How can one binder satisfy a surface that is greasy in one place and charged right next door? The target here, a bacterial PTS EIIA type-2 domain-containing protein, offers a helix bearing leucine, valine and cysteine beside a loop with an aspartate and exposed backbone. A nanobody has to cover the nonpolar parts while replacing the hydrogen bonds that the polar parts give up with water.

The target sequence: MNARLSTLLAPELVTLYLRATTHEAALREAAEPLRTHPDVGGFEPFFEQVIERERLDSTYLGNSVALPHARTAHVKRVVLAVGRSAEGLHFENCEEPVHLLFVLGTPPSSPGDYLRVVSTLCKILASAENRAALLMAASAEAFIAAIAKAEEMLFPAGKN

The starting nanobody: DVQLQESGGGLVQAGGSLRLSCAASGSSLSSRMTGWWRQAPGKEREFVARIFNEIYSVLADSVKGRFTISIDSAENTLALQMNRLKPEDTAVYYCFAVDDTKYWGQGTQVTVSS

Backbone model:
Amino acid sequence: MNARLSTLLAPELVTLYLRATTHEAALREAAEPLRTHPDVGGFEPFFEQVIERERLDSTYLGNSVALPHARTAHVKRVVLAVGRSAEGLHFENCEEPVHLLFVLGTPPSSPGDYLRVVSTLCKILASAENRAALLMAASAEAFIAAIAKAEEMLFPAGKN
Amino acid sequence: DVQLQESGGGLVQAGGSLRLSCAASGSSLSSRMTGWWRQAPGKEREFVARIFNEIYSVLADSVKGRFTISIDSAENTLALQMNRLKPEDTAVYYCFAVDDTKYWGQGTQVTVSS
């Protein structure tokens, strides 16, 4: 599991209280911690590609969760940042509010890592219990711990 | 690159059902966000449904409870099951797939008579 979600995150990559109220401003706010990430060689061109991808078609997955992302040479390894909105955000062609943004960057040389990260995220977020834990997390550390616990349940000892 | 071809459109009475199909070649649909948009005469194209990873689907509110979207990974085809059709569902239906580019099919006409 080269691209476990919990190892891609650190507290500074989790923004629990997004203040922006518009779709693209919230995406920038959620992605902003990646500006100084060592694996992000060019944040502005990376973010531009995230926006361009979102404009092609929404990355809303349902259940108040979206996966804004870009495959780009401007990241050297898979990177992940998270934004949470208490009030919810309105994506185009989505009448339900989005409360969780998982902003993902993947290098073109690692398409398998994208698929693994997305598959793991989809499995975690299919559970209402897991979504509730993420929405109720009181700190970035608690948020990351909830991700790690959910991953452990997917890959219990002796079942890797 | 992905090539998409819709089929299954036609004329149906209100209350009836149709199943649209979208055959894909060039790449797997299950690794992409894929779905359906529609365009009624004189209107802008509107979102109908999207599916990802065979698990996550989103339907427009106007079709929830009536339409179902699915992928057959073995046949690499996308399906839209449309039940309890209404005249306002009359449109050209386009399948799409998205990665760093958005690919469209050529469309299939659905006409619902009252």

Nothing here has been tested at the bench, so all structures and binding effects are model predictions. Residues are numbered sequentially along each chain, without an antibody numbering scheme. Each round makes swaps in the baseline, the best binder so far.

What happens with alanine in place of Arg50, histidine in place of Asn53 and phenylalanine in place of Tyr56, all in CDR2? Predicted affinity is lower, and the baseline stays. Arg50 had a salt bridge to the target's Asp57, Asn53 grazed its Ser119 and Cys122, and Tyr56 hydrogen-bonded to the backbone of its Cys122 and Ala126. The variant cannot be placed reliably, and no single swap can be blamed.

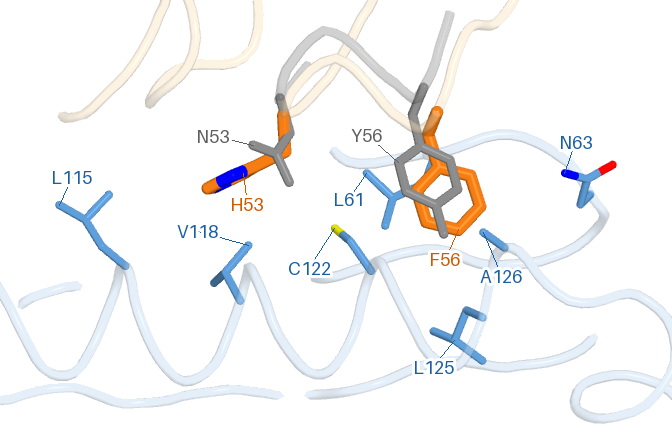
Phenylalanine for Tyr56 and histidine for Asn53 near the target's Leu61, Val118 and Cys122, with old side chains gray, new ones orange and target residues blue. The close-ups each come from a single predicted structure, whose polar contacts are dashed; the discussion ignores those that don't recur across predictions.

How about proline in place of Arg50? This is predicted to diminish binding sharply, and no trustworthy pose emerges. Besides its salt bridge, arginine rests against the target's Ser58 and hydrogen-bonds to the backbone of Tyr60. Proline can neither reach so far nor donate a hydrogen bond, and it may also distort the binder's backbone.

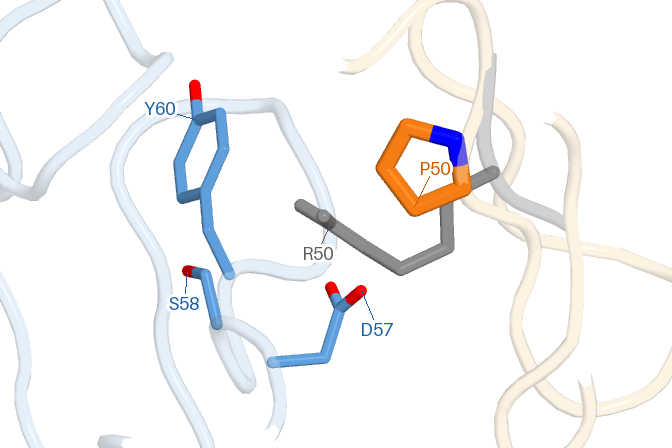
Proline for Arg50, laid onto the earlier pose beside the target's Asp57, Ser58 and Tyr60.

What does phenylalanine in place of Val98 do to CDR3? Predicted affinity is far lower. Valine nestles against the target's Arg53 and Leu56, whereas the variant has no dependable pose. The ring may be too large for the space.

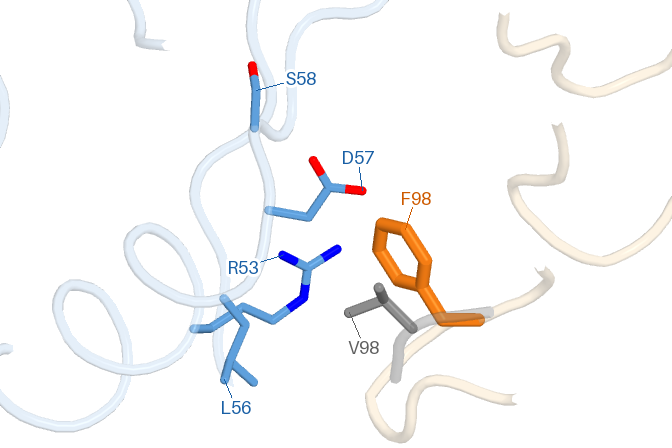
Phenylalanine for Val98 beside the target's Arg53, Leu56 and Asp57.

And methionine in place of Asn53? The swap is predicted to boost binding, and it enters the baseline. Asparagine only skimmed the target's Ser119 and Cys122, while methionine settles against Ser119. A longer, nonpolar side chain probably covers this face of the helix better.

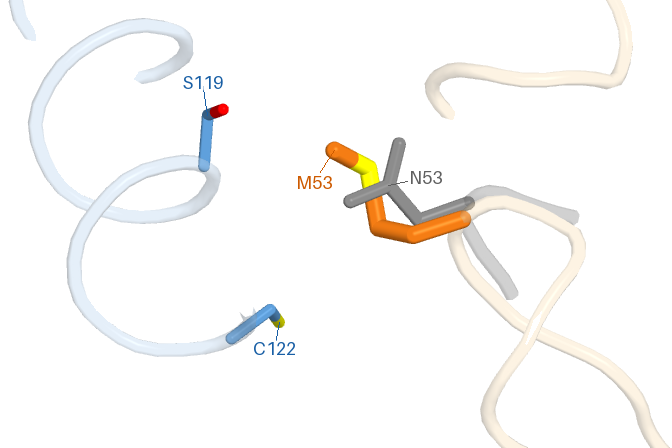
Methionine for Asn53 beside the target's Ser119 and Cys122.

What comes of lysine in place of Asp99, in CDR3? Predicted affinity is lower. Asp99 hydrogen-bonded through its backbone to the target's Arg53, and lysine keeps no lasting contact. Since that bond did not use the side chain, the effect may be indirect: the loop could shift, or the new positive charge could be unwelcome near the target's arginines.

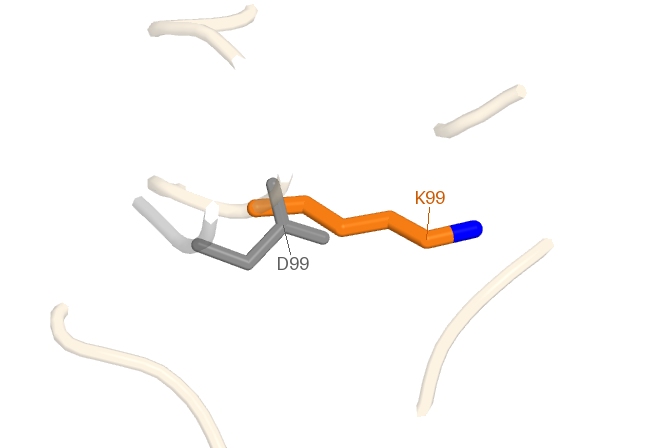
Lysine for Asp99, with no target residue close enough to be drawn.

How does valine in place of Lys102 fare, further along CDR3? It is predicted to diminish binding. Lysine made a salt bridge with the target's Asp57 and a hydrogen bond to the backbone of Leu56, while valine merely leans on Leu56. The binder's Arg50 gains a bond to the target's Ser58 backbone, apparently too little to compensate.

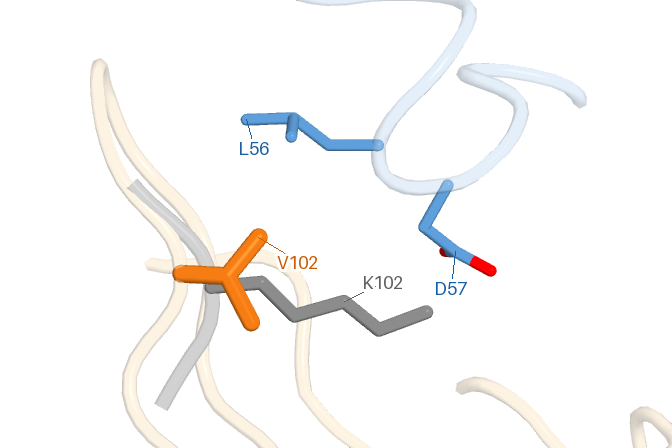
Valine for Lys102 beside the target's Leu56 and Asp57.

What about alanine in place of Arg50, on its own? Predicted affinity is much lower, and the pose becomes uncertain. A methyl group cannot stand in for arginine's bonds to the target's Asp57 and Tyr60. Alanine is easy on the backbone, so losing arginine itself looks like the problem, as it may have been with proline.

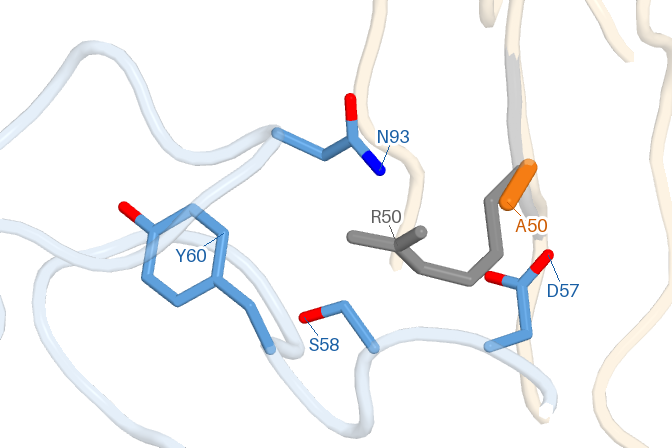
Alanine for Arg50, laid onto the earlier pose near the target's Asp57, Ser58 and Tyr60.

Where does methionine in place of Tyr56 lead? Predicted affinity is far higher, giving a new baseline. Tyrosine's hydrogen bonds to the target's Cys122 and Ala126 backbone disappear, but methionine still touches those residues and Leu61, and also reaches Leu125. Elsewhere, the binder's Met33 meets the target's Leu61 and Leu67, and Arg50 bonds to the Ser58 backbone. A flexible side chain may let the whole interface seat more closely.

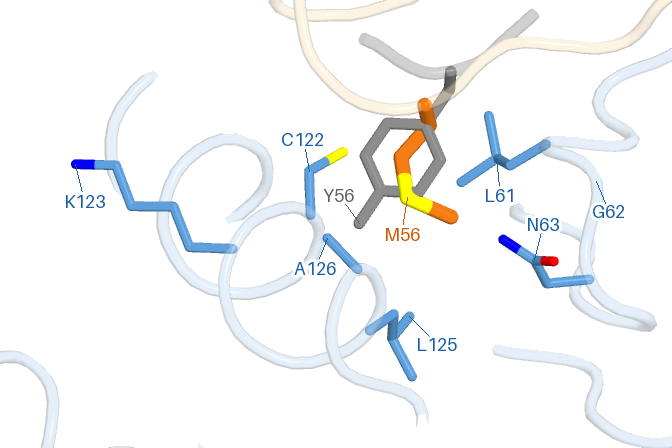
Methionine for Tyr56 among the target's Leu61, Cys122, Leu125 and Ala126.

What is the effect of threonine in place of Ser31, in CDR1? Predicted affinity is essentially unchanged, so serine stays. Serine brushed the target's Tyr114 and Leu115, and threonine sits more firmly against Leu115. The extra methyl group seems to count for little.

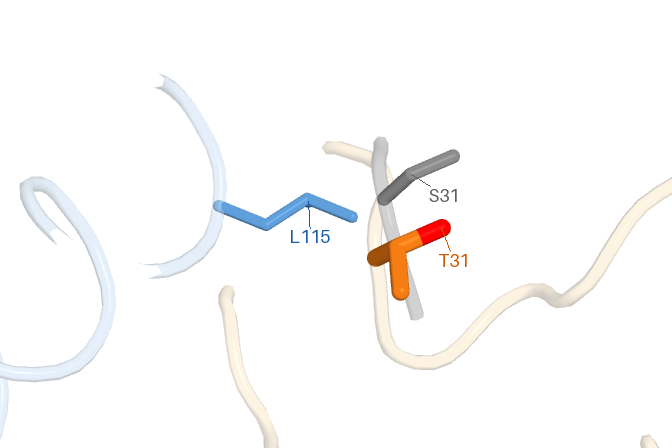
Threonine for Ser31 beside the target's Leu115.

What follows from arginine in place of Ser31, asparagine in place of Val98 and serine in place of Thr101? Together they are predicted to diminish binding greatly. Arg31 lies against the target's Leu115, and Ser101, like threonine, only grazes Leu56. Asn98 trades valine's contacts with the target's Arg53 and Leu56 for a hydrogen bond to Asp57. The binder's Met33 also loses the target's Leu61 and Leu67, and Trp37 its bond to Asp57. Lost nonpolar contact is a plausible cause, though no swap is isolated.

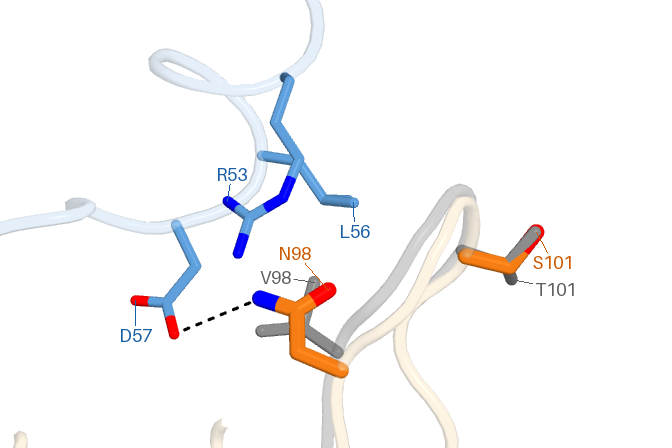
Asparagine for Val98 and serine for Thr101 near the target's Arg53, Leu56 and Asp57.

What if phenylalanine goes in place of Met53? Predicted affinity is lower. Methionine by now spans the target's Val118, Ser119 and Cys122, while the ring gains Leu115 and gives up Cys122. The binder's Met33 again loses the target's Leu61 and Leu67, and Arg50 its bond to Ser58. A rigid ring perhaps nudges the binder out of position.

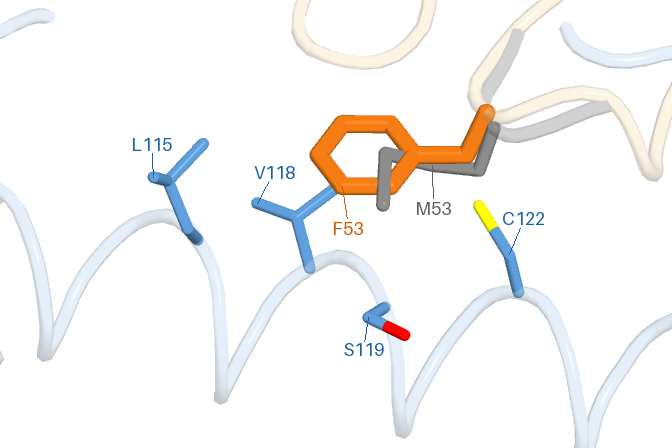
Phenylalanine for Met53 beside the target's Leu115, Val118, Ser119 and Cys122.

How do lysine in place of Arg32, phenylalanine in place of Met33 and threonine in place of Ser57 work out? The set is predicted to boost binding and becomes the baseline. In CDR1, position 32 has no stable contact either way, while Phe33 keeps methionine's contacts with the target's Thr59, Leu61 and Leu67 and adds His69. In CDR2, position 57 still just skims the target's Leu61 and Gly62.

Elsewhere, the binder's Ser31 backbone bonds to the target's Tyr114 and Val98 reaches Asp57, while Trp37 loses its bond to Asp57 and Asp61 its close fit with Glu95. The broader ring at 33 is a tempting explanation, but the credit belongs to the group.

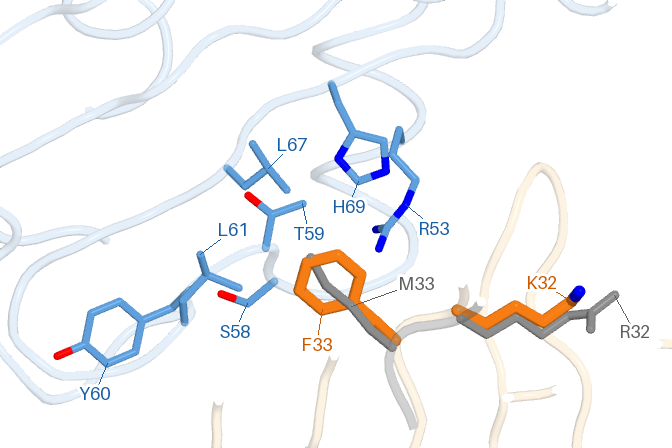
Phenylalanine for Met33 and lysine for Arg32 near the target's Thr59, Leu61, Leu67 and His69.

What does aspartate in place of Arg50 bring? Predicted affinity is far lower. The salt bridge to the target's Asp57 and the backbone bonds to Ser58 and Tyr60 vanish, leaving a faint touch on Tyr60. The binder's Ser31, Ile55 and Phe96 lose contacts too. Like alanine and proline, aspartate lacks arginine's reach and positive charge, and it may also repel the target's Asp57.

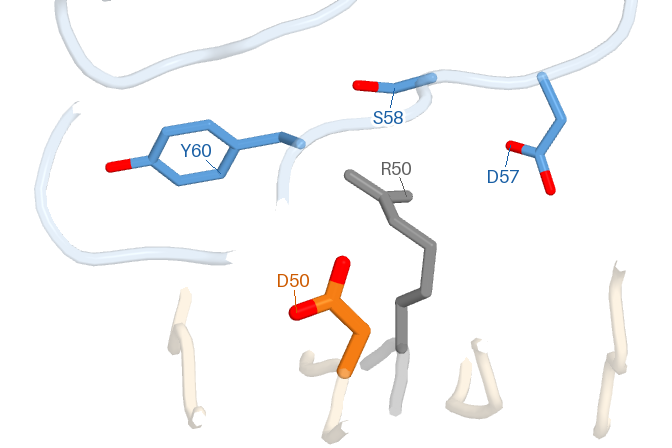
Aspartate for Arg50 near the target's Asp57, Ser58 and Tyr60.

And phenylalanine in place of Met56? This is predicted to diminish binding. Either residue touches the target's Leu61, Cys122, Leu125 and Ala126. Elsewhere the binder's Val98 loses the target's Asp57, while Trp37, Asp61 and Lys102 gain contacts, so the contacts alone do not explain the result. With tyrosine also behind methionine, the spot seems to prefer a flexible chain to a ring.

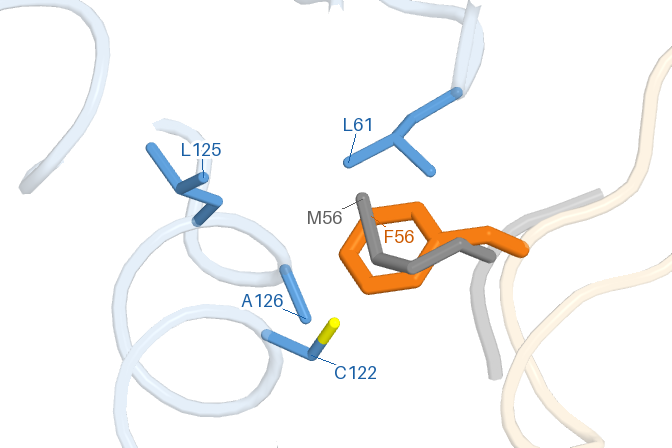
Phenylalanine for Met56 among the target's Leu61, Cys122, Leu125 and Ala126.

What happens with arginine in place of Phe52, in CDR2? Predicted affinity is lower. Phenylalanine sits among the target's Leu61, Leu67, Val118 and Cys122. Arginine keeps Leu61 and Val118 and hydrogen-bonds to Tyr114, while the binder's Ser31 loses its own bond to that tyrosine. Putting a charge into so greasy a patch probably costs more than it returns.

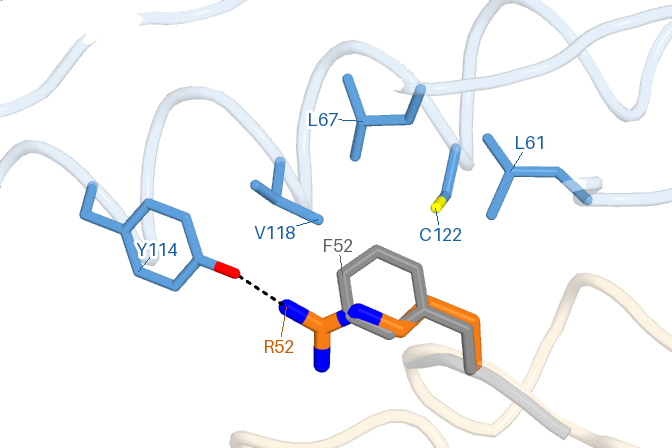
Arginine for Phe52 among the target's Leu61, Leu67, Tyr114, Val118 and Cys122.

The best design overall is the baseline carrying Lys32, Phe33, Met53, Met56 and Thr57. Its interface is modelled with confidence, and its predicted affinity is far higher than at the start.

Its sequence: DVQLQESGGGLVQAGGSLRLSCAASGSSLSSKFTGWWRQAPGKEREFVARIFMEIMTVLADSVKGRFTISIDSAENTLALQMNRLKPEDTAVYYCFAVDDTKYWGQGTQVTVSS

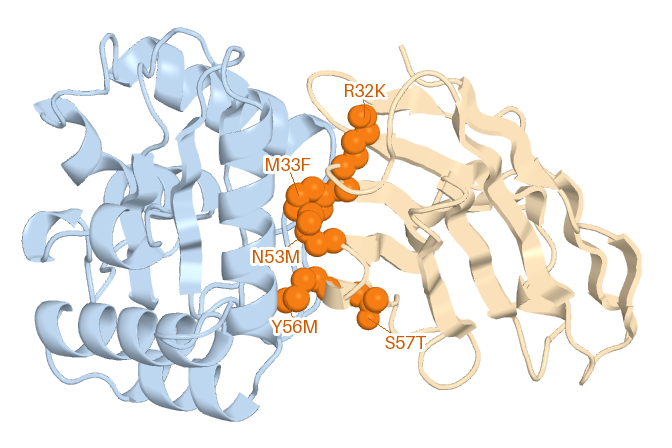
The final complex, with the target pale blue, the binder pale orange and the side chains that differ from the start as orange spheres.

So what does this target want? Around its Asp57, the predictions favor long, positive side chains that also hydrogen-bond to nearby backbone: the binder's Arg50 above all, supported by Lys102. In CDR3 they favor keeping compact Val98 and Asp99 by the target's Arg53. The binder's Asp100 and Lys64 add modelled salt bridges to the target's Arg71 and Glu96, though neither was varied.

Over the target's Leu61, Leu67 and the helix from Leu115 to Ala126, the predictions favor nonpolar side chains of the appropriate shape: phenylalanine at binder position 52, probably also at 33, and flexible methionine at 53 and 56. They argue against removing the positive charge at 50 or 102, adding one at 52 or 99, and putting aromatic rings at 53, 56 or 98.